Substitutions in a nanobody directed at a DUF4826 domain-containing protein

The target was a DUF4826 domain-containing protein, with the sequence: MTQEQTQPEQSKELTPEEHAQAQQQSAIWQRECFQSAQKHLAEKGILPKTLIEKESRFIAPLCALWKFKAQTGKNYWVITGRLPTDHAQDTAAENPRDALRYFSLQWQLKADQIMQSGNLDKTQVDFANLLVNRAHGLYEMYERDHLWVNEAS

The starting nanobody, numbered sequentially rather than by an antibody scheme, was: EVQLVESGGGLVKPGGSLRLSCAASGRTSSIIAMAWFRQAPGKEREFVSAIEGFGRTNYADSVKGRFTISRDNAKNSLYLQMNSLRAEDTAVYYCAALTVNEIGNKWDLADYWGQGTLVTVSS

The two are predicted to dock like this:
């Protein structure tokens, strides 16, 4: 039994349905990250009120950096994505690029603290290693100027 | 690994247009951003434009409004439409790609570069 290969010599252009599906997957990723950011703040007792879109930055599919104004009037950075969710008050960084550097440094420090705690199990070691790995990834993105063109404004 | 090949460079008069292409091959599914850079004789390589995974685009101020970056994911190709060309746009234009692979929960980021295509804007 022989299967005919009438090609489709696949450089096929995306159909309208495939374009719609790709856009839907993009929206789903952003929505999931947004929901994770809101959940994280709520678990910390911080009720987000307004997204500050101009200072938020997405580097899909790796991470999304959000800036929120909370109901208290304070602003917070939240990082979500293929990494642990974390937050900081706006005084930690003046822009999203510097916020990546901030989380990179903080996660290296946190990993050191975990490794020095003296009561380590495998889960804690794995988490510390994840923090170091993601901290290096954030710093590498921070260093790539072309991701941040027109950022300083 | 990713290979990038630029084409479309040439000689054009001021005010003219060119369209650069960059064909990507290899592990193209790992590409998370693509960009154009350029290097004029005696100058450092400078950023021109980038396009990211969900279509976000950025442009250097010197080309904004004149150049348009686009990407065709089905063809693994990157384009730069250059309009209203000026003498200062003369340079070798490079295609670049940023890739990520996740190996054992570790991010492995890498940059790939093409060999460049020459654009000359001259009377």
């Amino acid at each position: 039994m022989t299967q005919e290969q009438t090609q489709p010599e696949q450089s096929k252009e995306l159909t309208p349905e495939e374009h719609a599906q790709a856009q839907q997957q993009s929206a789903i990723w952003q929505r999931e990250c947004f929901q994770s950011a809101q959940k994280h703040l709520a678990e910390k007792g911080i009720l987000p009120k307004t997204l500050i879109e101009k200072e938020s930055r997405f580097i899909a599919p790796l991470c999304a950096l959000w800036k929120f104004k909370a109901q208290t009037g304070k602003n917070y950075w939240v990082i979500t994505g293929r990494l642990p969710t974390d937050h900081a008050q706006d005084t930690a960084a003046e822009n999203p690029r510097d916020a990546l550097r901030y989380f990179s440094l903080q996660w290296q420090l946190k990993a050191d603290q975990i490794m020095q705690s003296g009561n380590l199990d495998k889960t804690q070691v794995d988490f510390a290693n994840l923090l170091v790995n993601r901290a290096h990834g954030l710093y590498e993105m921070y260093e790539r100027d072309h991701l941040w063109v027109n950022e300083a404004s | 690994e990713v290979q990038l090949v630029e084409s479309g460079g040439g000689l054009v008069k001021p005010g003219g247009s060119l369209r650069l292409s960059c064909a990507a091959s290899g592990r193209t599914s790992s590409i998370i951003a693509m960009a154009w850079f350029r290097q004029a004789p005696g100058k450092e390589r400078e950023f021109v434009s980038a396009i990211e995974g969900f279509g976000r685009t950025n442009y250097a101020d010197s080309v904004k409004g004149r150049f348009t970056i686009s990407r065709d994911n089905a063809k693994n190709s990157l384009y730069l439409q250059m309009n209203s060309l000026r003498a200062e746009d003369t340079a070798v234009y490079y295609c670049a790609a940023l890739t990520v692979n996740e190996i054992g929960n570790k991010w492995d980021l890498a940059d790939y570069w093409g060999q460049g295509t020459l654009v000359t804007v001259s009377s």

All structures and binding outcomes described here were computed by a predictive model, not measured.

The first variant, E102I in the nanobody's CDR3, was predicted to be neutral. Glu102 had formed salt bridges with the target's Arg82 and Arg134, whereas isoleucine simply rested against Arg82. A new salt bridge between binder Arg56 and target Glu151 may have offset the loss. The starting design remained the baseline.

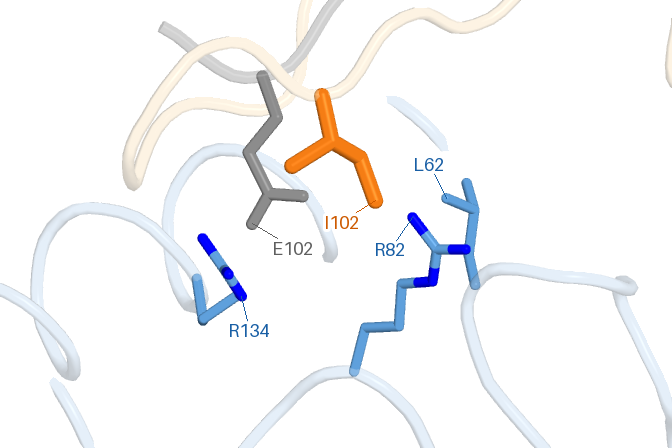
E102I is shown with the old side chain in gray, the new one in orange, and target residues Leu62, Arg82 and Arg134 in blue. Throughout, dashed lines are the polar contacts of just the one model drawn; the text goes by what most predictions agree on, which may be fewer bonds.

With I32R in CDR1, the modelled interface deteriorated, and the substitution was dropped. Ile32 had lain against the target's Pro61 and Leu62. A long, charged side chain probably suited this nonpolar patch poorly, but the variant could not be placed reliably, so its contacts were unknown.

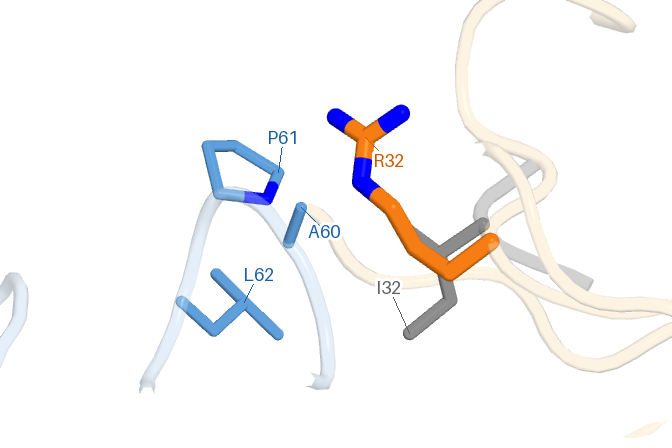
The I32R site is shown with target residues Ala60, Pro61 and Leu62.

E52I in CDR2 made the nanobody far more likely to bind, by the model. Glu52 had formed a salt bridge with target Arg57, while isoleucine packed against target Leu147. Nearby, binder Arg56 and Asn58 gained hydrogen bonds to the target backbone at Leu147 and His146, respectively. Nonpolar packing and these added bonds were apparently worth more than the charge pair. This variant became the baseline.

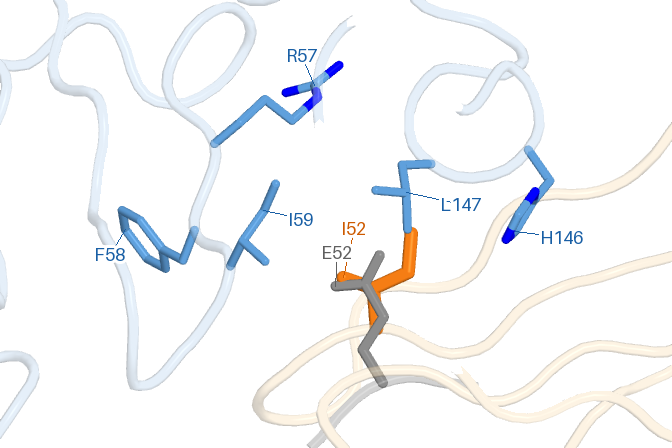
E52I is shown among target residues Arg57, Phe58, Ile59, His146 and Leu147.

The CDR3 substitution L109F was predicted to be beneficial and was carried forward. In the baseline, Leu109 only grazed the target's Glu140, Met141 and Arg144. Phenylalanine lay against Gly137, Glu140 and Met141 on a target helix and reached Leu62 on a strand, although binder Trp107 lost its contact with Met141. Glycine leaves room on a helix surface, which the broad ring plausibly filled.

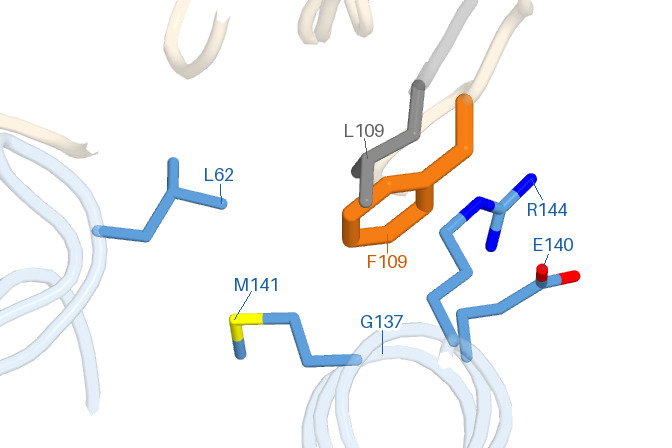
L109F is shown with target residues Leu62, Gly137, Glu140, Met141 and Arg144.

The modelled interface deteriorated sharply with N58S/F109V, which altered CDR2 and CDR3. Ser58 still touched target Val149 but lacked asparagine's hydrogen bonds to the backbone of His146 and Leu147. Val109 kept target Glu140 and Met141 but no longer reached Leu62 or Gly137, while binder Ile32 gained a contact with Met141. Either shortened side chain could have been responsible, and neither was kept.

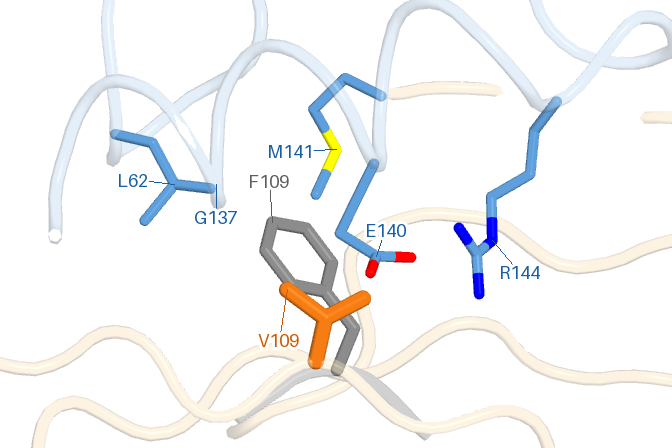
F109V is shown with target residues Leu62, Gly137, Glu140 and Met141.

N105D in CDR3 left the nanobody about as likely to bind, by the model. Both residues hydrogen-bonded to target Arg134 through their own backbone, which may explain why the side chain mattered little. Binder Ile52 also picked up a contact with target Ile59. The baseline retained Asn105.

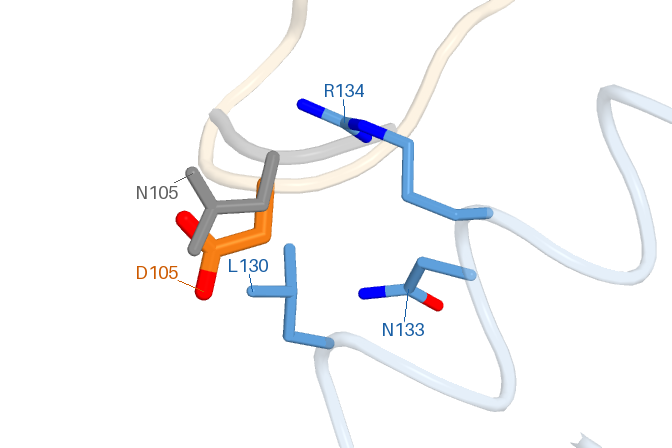
N105D is shown beside target residues Leu130, Asn133 and Arg134.

With the CDR2 pair G53N/F54L, the modelled interface improved. Gly53 had scarcely met target Ala60, whereas asparagine packed against it and hydrogen-bonded to its backbone. Leu54 preserved phenylalanine's contacts with target Trp29, Gln30 and Ala60, and exchanged Ser26 for Phe58. Binder Ala50, Ile52 and Trp107 also gained contacts with target His146, Ile59 and Met141, respectively. The loop seemed to fit more closely, though the benefit could not be assigned to either substitution alone. Both entered the baseline.

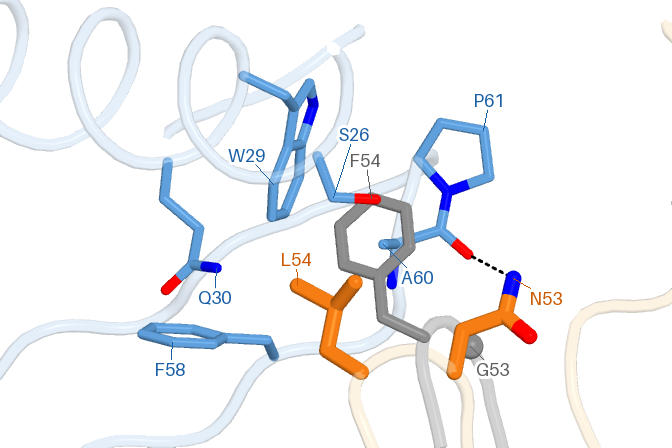
G53N/F54L is shown with target residues Ser26, Trp29, Gln30, Phe58 and Ala60.

F109E was predicted to be strongly deleterious and was discarded. Of the ring's target partners, glutamate kept only Glu140. The nanobody shifted, and its Ala50, Ile52 and Leu54 parted from target His146, Ile59 and Trp29, respectively. The likely cause was the loss of nonpolar packing, compounded by placing one carboxylate beside another.

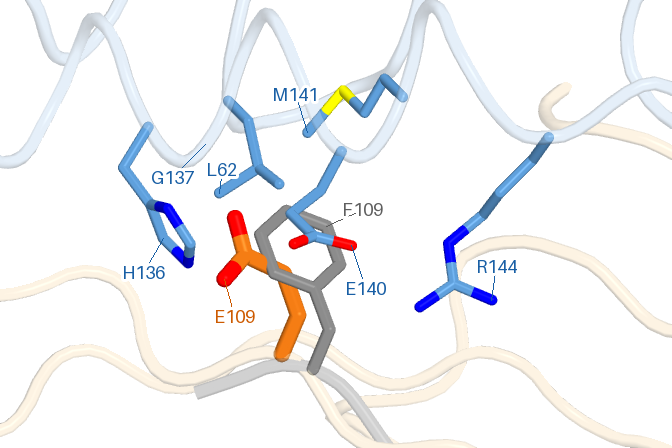
F109E is shown with target residues Leu62, Gly137, Glu140, Met141 and Arg144.

By the model, the variant N58D/V100A was far less likely to bind. Asp58 touched target Val149 and Asn150 but lost the hydrogen bonds to the target backbone, perhaps because aspartate lacks asparagine's amide donor. In CDR3, Ala100 only brushed target Leu62, against which valine had packed. Binder Ala50 and Ile52 lost their contacts with target His146 and Ile59, although Glu102 formed a salt bridge with target Arg82. The two substitutions' effects could not be separated, and the baseline stood.

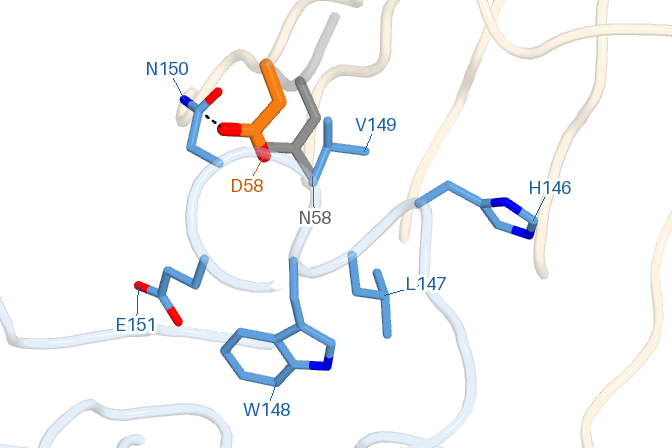
N58D is shown alongside the target segment from His146 to Glu151.

Restoring the original leucine with F109L was predicted to be deleterious. Leucine touched target Arg144 in place of Leu62, Gly137, Glu140 and Met141, and binder Ile52 lost target Ile59. Hydrophobic character alone thus seemed a poor replacement for the ring's size and shape, and Phe109 stayed.

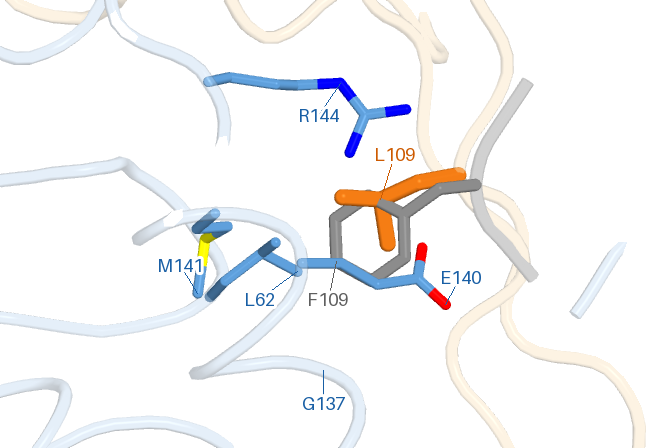
F109L is shown with target residues Leu62, Gly137, Glu140, Met141 and Arg144.

A35N in CDR1 caused the modelled interface to deteriorate greatly and was not adopted. Ala35 had made only glancing contact with target His146. A larger, polar residue may have crowded this spot or disturbed the nanobody's own packing, but the model gave no dependable arrangement from which to judge.

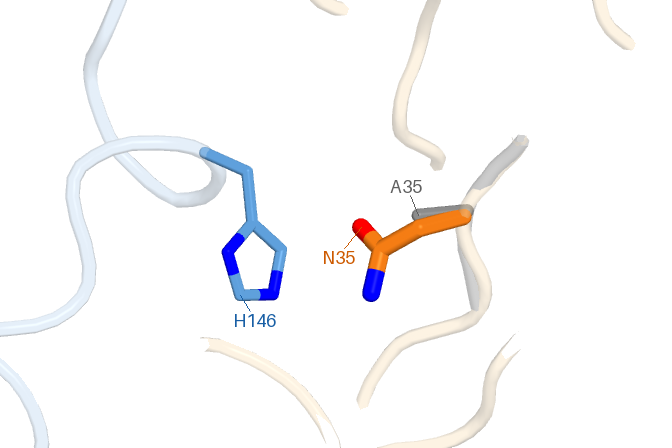
A35N is shown near target His146, with the variant laid onto the earlier design's pose.

The double reversion I52E/L54F left the nanobody less likely to bind, by the model. Glu52 recovered its salt bridge with target Arg57 at the expense of packing against Ile59 and Leu147. Phe54 regained target Ser26 but gave up Gln30 and Phe58. The pose shifted, and binder Lys75 gained a hydrogen bond to the backbone of target Pro8. Meanwhile, binder Ala50 and Asn53 stopped packing against target His146 and Ala60, and Asn58 lost its bond to Leu147. The result agreed with the earlier preference for Ile52 without isolating position 54, and the baseline was unchanged.

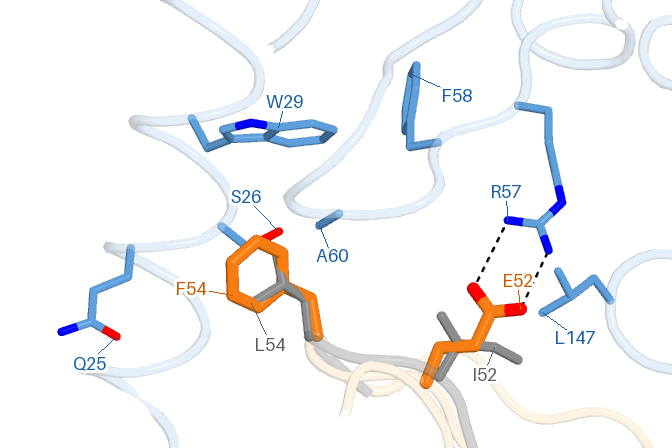
I52E/L54F is shown with target residues Ser26, Trp29, Arg57, Phe58, Ala60 and Leu147, with the old binder laid onto the new pose.

N53M in CDR2 was predicted to be deleterious and was set aside. Methionine still lay against target Ala60 but did not hydrogen-bond to its backbone, and binder Ile52 lost contact with target Ile59. This suggested that asparagine contributed through its polar amide as well as its bulk.

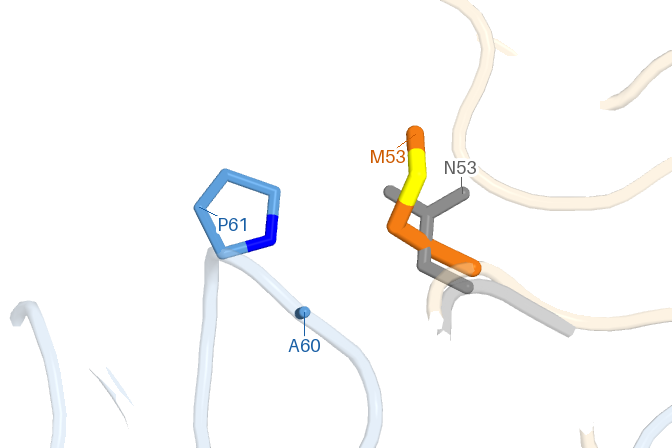
N53M is shown beside target residues Ala60 and Pro61.

With N58F, the modelled interface deteriorated severely. Phenylalanine lay against target Arg57, abandoning Val149 and the backbone bonds at His146 and Leu147. Binder Phe47 and Ala50 both lost target His146, and Ile52 lost target Ile59. New links from binder Arg56 to the backbone of target Ser56, and from Glu102 to target Arg82, did not appear to compensate. Like serine and aspartate, the ring failed to reproduce the hydrogen bonds of Asn58, which was retained.

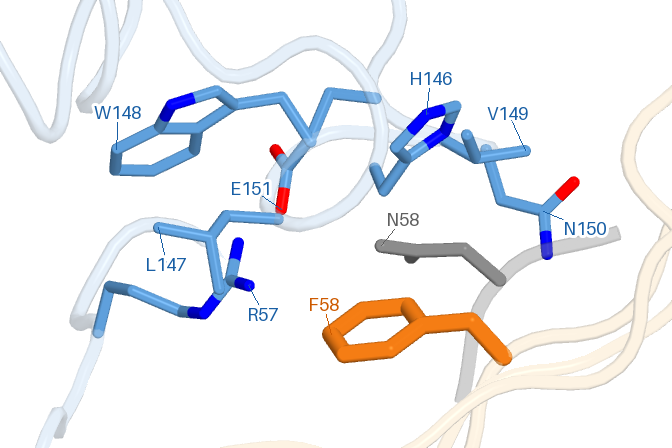
N58F is shown with target Arg57 and the segment from His146 to Glu151.

R56H/F109L was predicted to be strongly deleterious and was not kept. In CDR2, His56 hydrogen-bonded to target Arg57 and removed a close pairing of positive charges, but sacrificed arginine's salt bridge with target Glu151 and its bond to the Leu147 backbone. Leu109 again touched only target Arg144, and the backbone of binder Tyr59 lost its hydrogen bond to target Asn150. Since F109L alone had been less damaging, R56H probably added to the penalty.

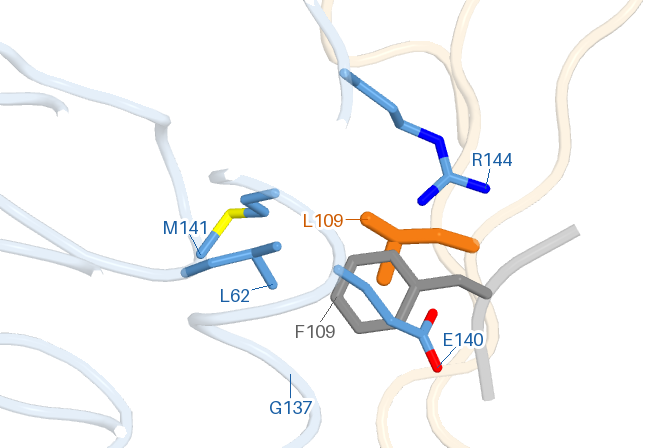
The F109L substitution of R56H/F109L is shown with target residues Leu62, Gly137, Glu140, Met141 and Arg144.

The best design overall carried E52I/G53N/F54L/L109F. By the model, it was far more likely to bind than the starting nanobody, and its interface was predicted with confidence. Its sequence was: EVQLVESGGGLVKPGGSLRLSCAASGRTSSIIAMAWFRQAPGKEREFVSAIINLGRTNYADSVKGRFTISRDNAKNSLYLQMNSLRAEDTAVYYCAALTVNEIGNKWDFADYWGQGTLVTVSS

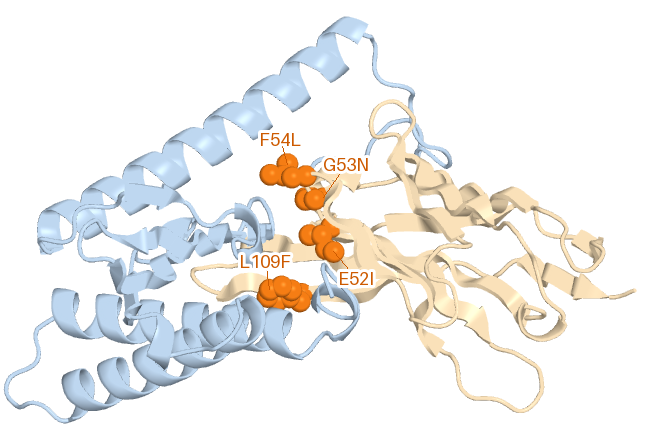
The final complex is shown with the target in pale blue, the binder in pale orange, and side chains that differ from the start as orange spheres.

The predictions favored a binder that held this target through both CDR2 and CDR3. In CDR2, they preferred nonpolar Ile52 against target Ile59 and Leu147, with side chains at positions 53, 56 and 58 able to donate hydrogen bonds to the target backbone at Ala60, His146 and Leu147. Asn53, Arg56 and Asn58 filled those roles, while Leu54 was favored only as part of a pair. In CDR3, they preferred aromatic Phe109 spanning target Leu62 and the helix around Gly137. Binder Trp107 shared that surface, and framework Phe37 and Phe47 met target His146, though these three were never varied.

Binder positions 102 and 105 tolerated the substitutions tried. The predictions argued against arginine at 32, a larger polar residue at 35, glutamate at 52 despite its salt bridge, loss of the amide at 53 or 58, and a smaller or acidic side chain at 109.